Mutating a minibinder against a Sphingomonas PqqD family protein

The target was a PqqD family protein from an unclassified Sphingomonas.

Target sequence: MTITDDMMISQTGNALSTEIDGEAVLIGLETGRYFGLDSIGTEIWRRIEQPCRLDRLCTDLAEAFEGDPAMITAETRAFLALLVERDLARAA

Starting binder: MLEEVLQKAKDKFVEILEDPELSNKEKLQKMLEVYKEIAKEQGFSAKEAKEFLHDLAEKVIKEEPDSPFKQGFEEGSEFLKNKFKPK

Modelled complex:
């Protein structure tokens, strides 16, 4: 449940995804449930297509977007925790 | 007009659901492809496409009880955009 800075984050492969107008829709293959992401969530989703350290991901996002780096980090962690909870991402 | 598009999509989903050669995973995959194609054909924005998917899923779940498609949604990141801005 707790995701730490040194963990590798990646997509599980347990979802199908498609993008429409730059925003992704995901469908869990085992659940059949669908999830909509906004443009930022879609960017985070793209960045974890391959394993990525959490600290590196948050640093890269803070460089790519305007905003408080601490807030960017906190929101990114919350979003990733949601994805892990839904078996869309894994943290190892 | 929107109802006609919704019924068209649902009819295509029924064809997929009725194919005995497809696994549930394959059915979901083909349904997603149909959804994307229709959204592109209609010129839907991201918001319109998500609303369409929600309405379509609701219709399919109600009318096709054997569908592997389940109630869901969740804008896991809907509010991130209000907090991050591109440089």
């Amino acid at each position: 449940m707790t995701i730490t800075d040194d963990m590798m984050i990646s997509q599980t492969g347990n979802a199908l995804s498609t993008e429409i107008d730059g925003e992704a829709v995901l469908i869990g293959l085992e659940t059949g449930r669908y999830f909509g992401l906004d443009s930022i969530g879609t960017e985070i989703w793209r960045r974890i297509e391959q394993p990525c350290r959490l600290d590196r991901l948050c640093t890269d996002l803070a460089e790519a977007f305007e905003g408080d780096p601490a807030m960017i980090t906190a929101e990114t962690r919350a979003f990733l925790a949601l994805l892990v909870e839904r078996d869309l991402a894994r943290a190892a | 007009m929107l109802e006609e598009v919704l019924q068209k999509a649902k009819d295509k989903f029924v064809e997929i659901l009725e194919d005995p050669e497809l696994s549930n995973k394959e059915k979901l995959q083909k349904m997603l492809e149909v959804y994307k194609e229709i959204a592109k054909e209609q010129g839907f924005s991201a918001k319109e496409a998500k609303e369409f998917l929600h309405d379509l899923a609701e219709k399919v779940i109600k009318e096709e009880p054997d569908s592997p498609f389940k109630q869901g949604f969740e804008e896991g990141s809907e509010f991130l955009k209000n907090k991050f801005k591109p440089k």

All structures and outcomes here are computed predictions, plausible but never checked by experiment.

The first variant made the binder mutations K25→L, K50→N, G76→R and K87→Y. K25 had touched target L29, K50 had salt-bridged target E23, and G76 and K87 had hydrogen-bonded to the target backbone at G36 and E63. The prediction was a large regression from the starting design. Y87 still lay along target E63 to E66, but those hydrogen bonds and the salt bridge were gone, which probably hurt.

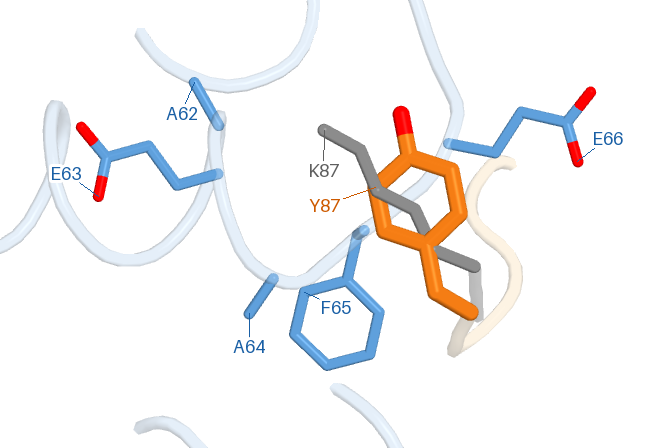
Binder K87→Y beside target A62 to E66, with the old side chain gray, the new one orange and target residues blue. Each close-up shows one of several predicted models, with close polar atoms joined by dashes; the description keeps to bonds found in a majority of the models.

Next came L28→Q, L53→M, F84→L and P86→H. The leucines had touched target L29, V25 and Y34, F84 had nestled among target I40, F65, M71 and I72, and P86 had met target F65. The set was modelled as strongly unfavorable. No reliable binding pose emerged, so contacts could not explain why.

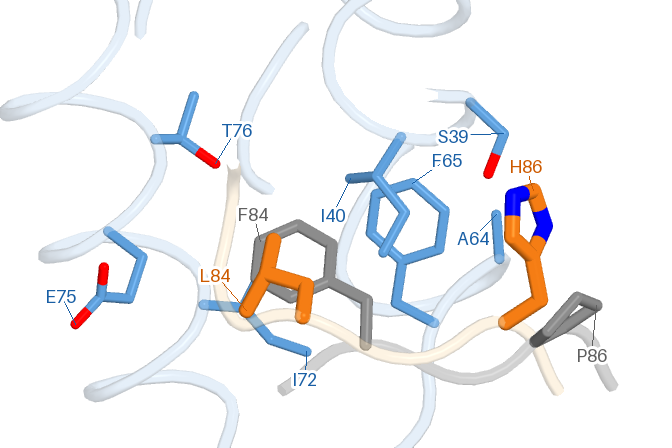
F84→L and P86→H near target I40, F65 and I72.

A49→L, K50→Y and E74→V changed a contact with target I20 and salt bridges to target E23 and R86. This variant was predicted to bind far less tightly than the start. Its placement was uncertain, though losing both charge pairs may have contributed.

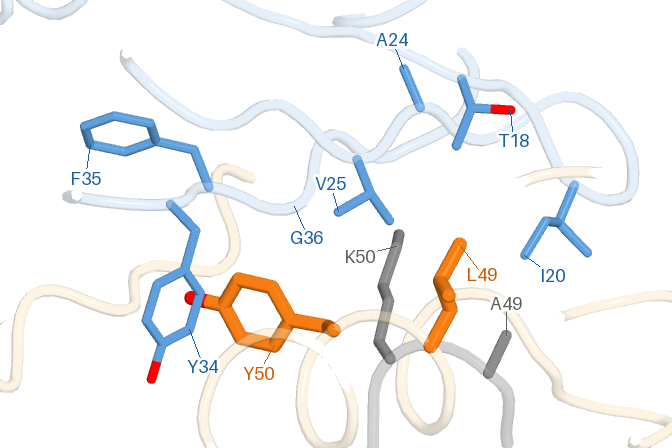
K50→Y and A49→L near target I20, V25 and Y34.

Y35→H, F69→E, F84→V and K87→Q replaced rings resting on target T18 and I20, on I27 and Y34, and in the I40 pocket, plus the lysine at target E63. With these in place, the binder plausibly bound much worse in the model. V84 reached only target I72, while E69 and Q87 found no steady partner, suggesting too much hydrophobic surface was left uncovered.

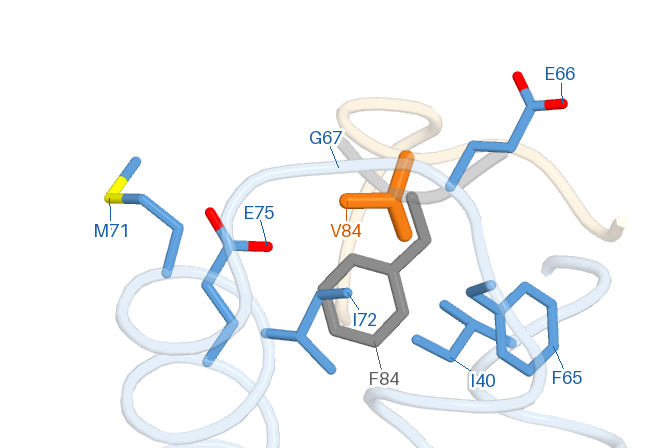
F84→V beside target I40, F65, M71 and I72.

Q29→M, Y35→I and A46→H altered contacts with target L16, T18, I20, D21 and E23. They appeared highly detrimental to predicted binding. The model could not settle on a pose, leaving the cause open.

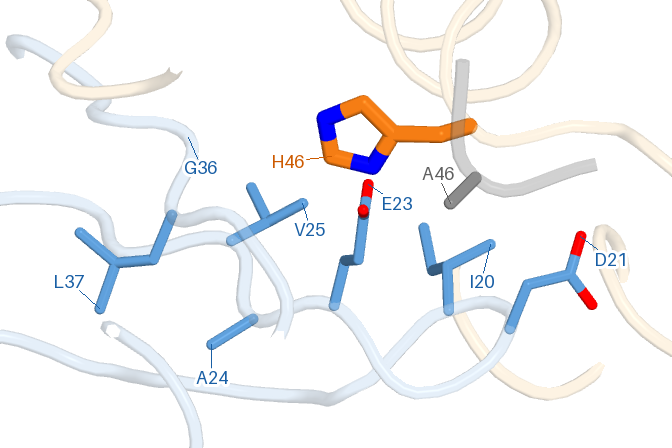
A46→H near target I20, D21 and E23.

L28→Q, L53→E, A57→P and L80→A changed helix residues lying on target L29, V25 and Y34, and a loop leucine on target I40, E75 and F79. The computed result was a steep step back from the start. There was no dependable pose, but a proline within a helix and a charge facing nonpolar surface were both likely liabilities.

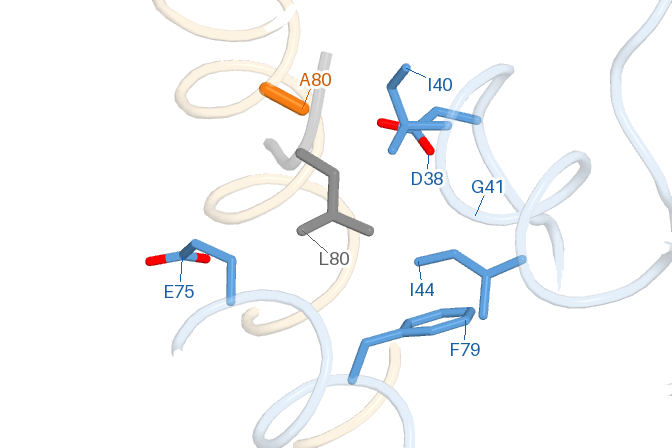
L80→A near target I40, E75 and F79.

Another variant combined K36→H, Q71→K and L80→F. K36 had only grazed target T18 to I20, while Q71 and L80 had made backbone hydrogen bonds to target R33 and D38. The prediction was favorable, and this became the best design so far, the base for subsequent variants. H36 hydrogen-bonded to target T18 and touched I20. F80 kept the leucine's packing partners and also reached target G41, I44 and T76. The larger ring probably filled this hollow better, although no mutation was tested alone.

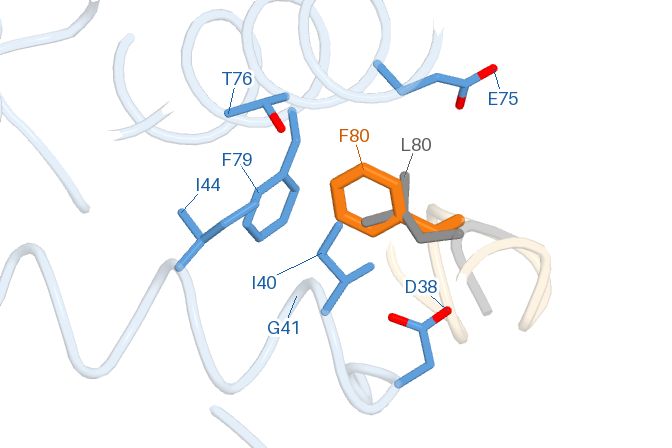
L80→F among target I40, G41, I44, T76 and F79.

S45→Y, K70→Q, F73→Y and F84→I followed. S45 had brushed target I20 and D21, K70 had paired backbones with target G32, F73 had touched target R33 and R86, and F84 had occupied its pocket. The variant was expected to bind far less tightly than the best design so far. Y45 and Q70 had no stable contacts, Y73 only faint ones, and I84 missed target E75, suggesting a loop loosened at several points.

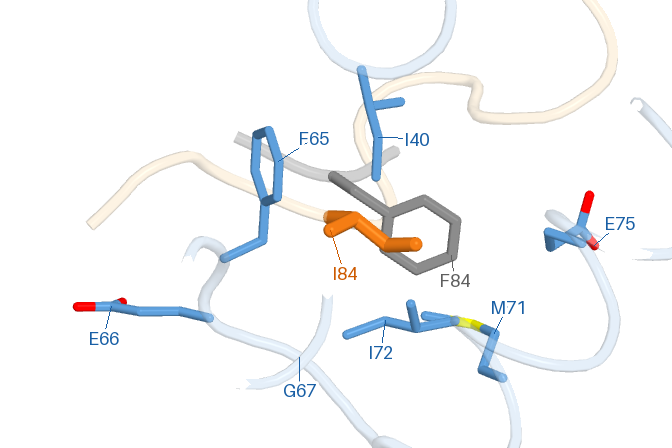
F84→I beside target I40, F65, I72 and E75.

H36→R, G76→A and P86→I changed the histidine bonded to target T18, a glycine skimming target F35 and G36, and a proline on target S39 and F65. The modelled binder plausibly bound worse. A76 settled against target F35 and I86 added target I40, but R36 lost the hydrogen bond, which may have outweighed those gains.

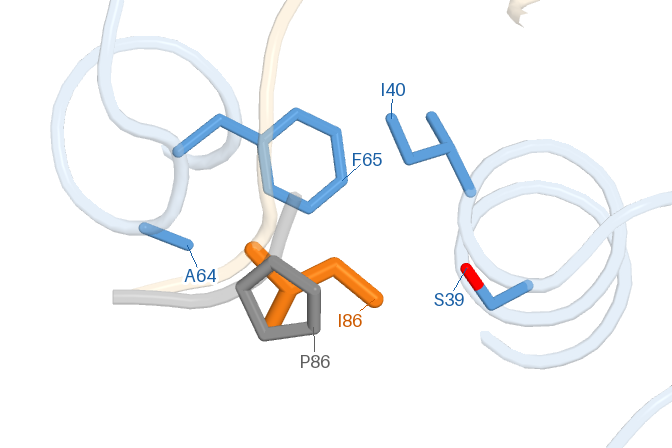
P86→I near target S39, I40 and F65.

Then came L32→Q, G72→M, F80→N and N82→D. L32 had covered target L16 to T18 and I27, G72 had grazed target R33 and Y34, F80 had filled its hollow, and N82 had bonded to target D38. The combination looked very damaging to computed binding. Q32 and M72 gained hydrogen bonds to the target backbone, but N80 merely brushed target D38 and D82 lost steady contact. Emptying the hollow was a likely cost.

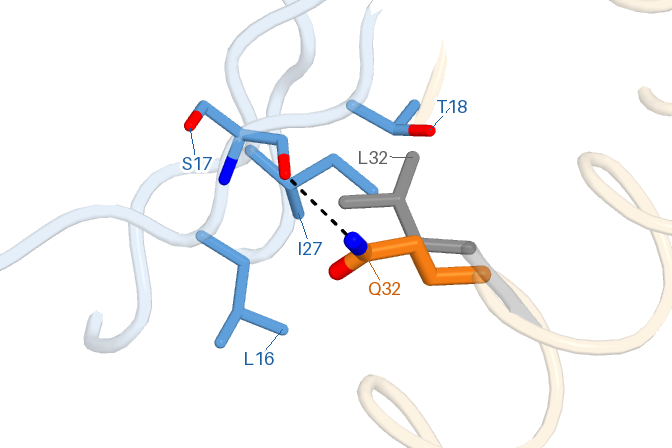
L32→Q against target L16, S17, T18 and I27.

L32→Y, A39→M, K70→R and F80→A altered residues on the target's L16 strand, I20, G32 and I44 hollow, respectively. A large regression was predicted. No trustworthy pose resulted, although alanine would presumably leave the hollow unfilled.

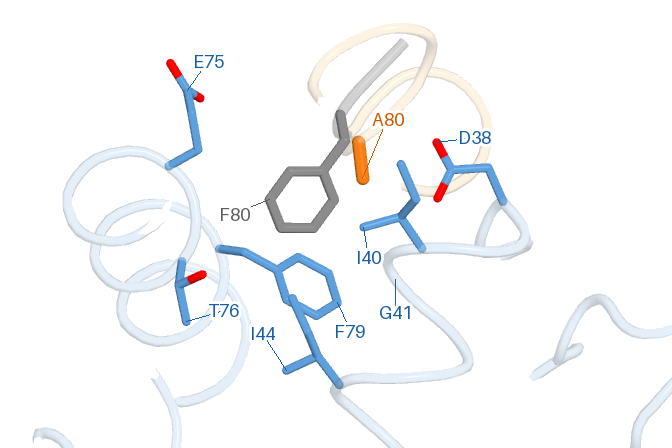
F80→A near target I40, I44, T76 and F79.

H54→I, G72→W and F84→V replaced two residues in faint contact with target Y34, along with the ring in the I40 and F65 pocket. The computed effect was unfavorable. V84 kept most of the pocket but missed target E75. W72 leaned on target G32, whose backbone bond to binder K70 disappeared, possibly through crowding.

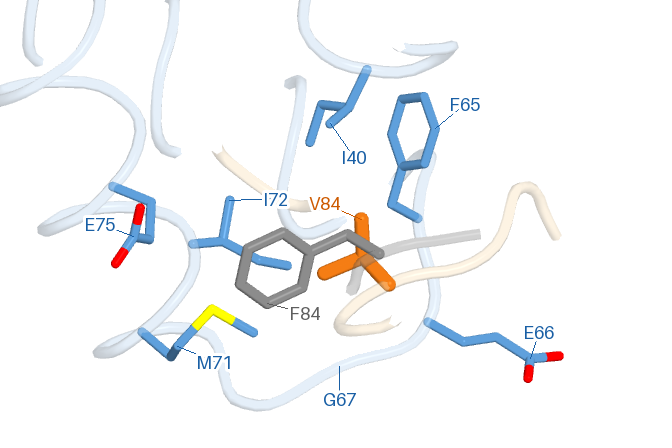
F84→V among target I40, F65, M71 and I72.

K70→L, E75→Q and K81→Y changed the lysine paired with target G32, a glutamate salt-bridged to target R86, and a lysine grazing target D38. Predicted binding was weaker than for the best design so far. Neither L70 nor Q75 held a steady contact, so the lost polar links were a reasonable explanation.

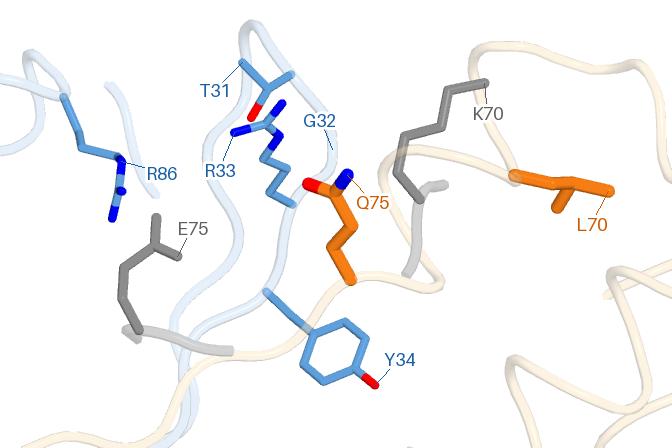
K70→L and E75→Q near target G32, R33 and R86.

Y35→L, F79→S, P86→K and K87→R came together. Y35 had touched target T18, binder F79 had covered target A78, F79 and L82, and the two tail residues had flanked target F65. With these, the binder plausibly bound worse, by the model's account. S79 gave up that hydrophobic patch and K86 sat near the like-charged target R46, either of which could have hurt.

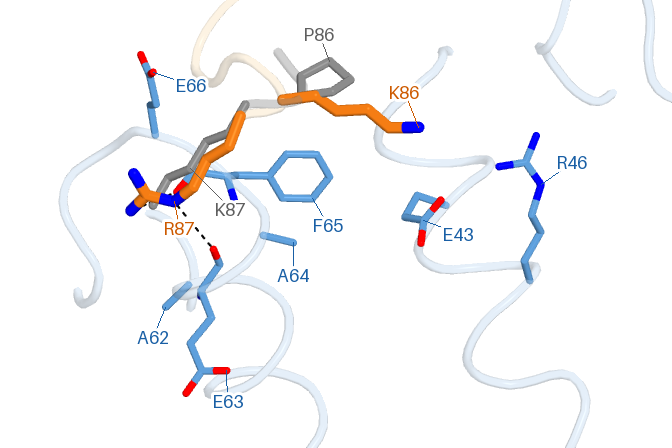
K87→R and P86→K near target E43, R46 and F65.

A46→N, G72→D and G76→S enlarged an alanine against target D21 and E23 and two glycines skimming the target's R33 to G36 strand. They appeared severely detrimental to modelled binding. The binder could not be placed with confidence, so the reason remained unclear.

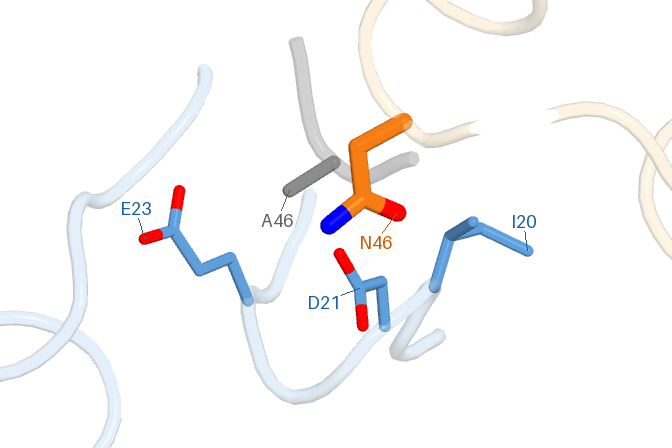
A46→N near target I20, D21 and E23, with the variant laid onto the earlier design's pose.

K50→H, K70→N, F80→H and N82→R changed the partners of target E23, G32, the I44 hollow and D38. The prediction was a regression from the best design so far. H50 lacked the salt bridge, N70 lost the backbone pairing, H80 contacted only target D38, and R82 moved to target E75. The more polar ring seemingly suited the hollow poorly.

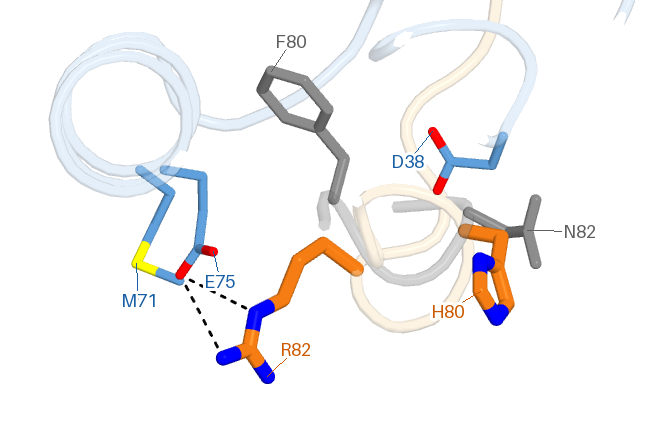
F80→H and N82→R near target D38, M71 and E75, with the old binder laid onto the new pose.

Y35→F, E74→N, G76→L and P86→K were tried together. Y35 had touched target T18, E74 had no steady partner in this design, G76 had skimmed target F35 and G36, and P86 had rested on target S39 and F65. The set was computed to be favorable and was kept. Binder F35 covered target T18, I20 and V25, and L76 reached target F35, L37, F79 and L82, while N74 stayed unengaged. K86 now salt-bridged target E43. The added hydrophobic burial probably helped, but the credit could not be divided, and P86→K had also appeared in a losing variant.

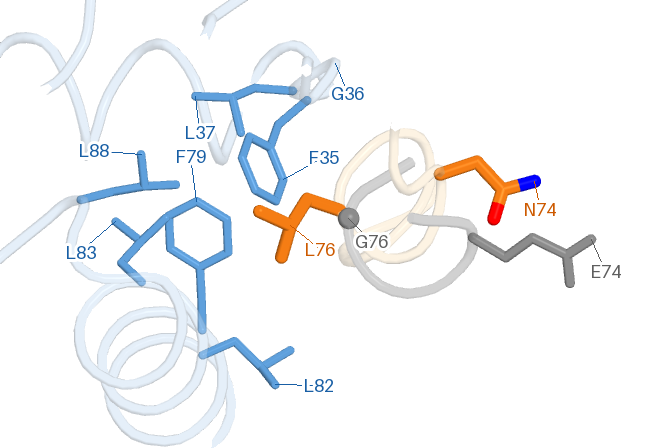
G76→L and E74→N near target F35, L37, F79 and L82.

The overall best design carried Y35→F, K36→H, Q71→K, E74→N, G76→L, L80→F and P86→K. It had a confidently modelled interface and was predicted to bind far better than the start.

Final binder: MLEEVLQKAKDKFVEILEDPELSNKEKLQKMLEVFHEIAKEQGFSAKEAKEFLHDLAEKVIKEEPDSPFKKGFNELSEFFKNKFKKK

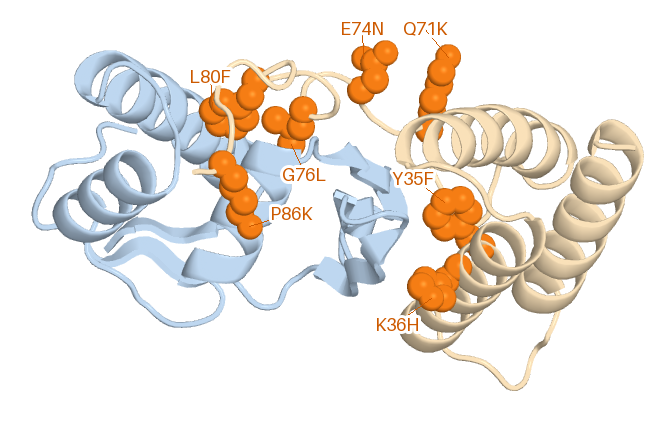
The final complex, with the target pale blue, the binder pale orange and side chains that differ from the start as orange spheres.

The predictions favored a binder loop that laid hydrophobic side chains against the target's helices: leucine at 76 by target L37 and L82, and phenylalanines at 79 over target A78 and L82, at 80 by target I44 and T76, and at 84 by target I40 and I72. From the binder's helices, they favored nonpolar L32 and F35 on the target's strands, L53 and A57 on target Y34, and H36 hydrogen-bonding to target T18. Binder K50, E75 and K86 matched the charges of target E23, R86 and E43, while K70, F73 and S77 paired backbones along target G32 to G36. Because mutations always came in groups, the warnings are tentative, but the predictions went against smaller side chains at binder 84, small or polar ones at 79 and 80, enlarging A46, and replacing K50 or K70.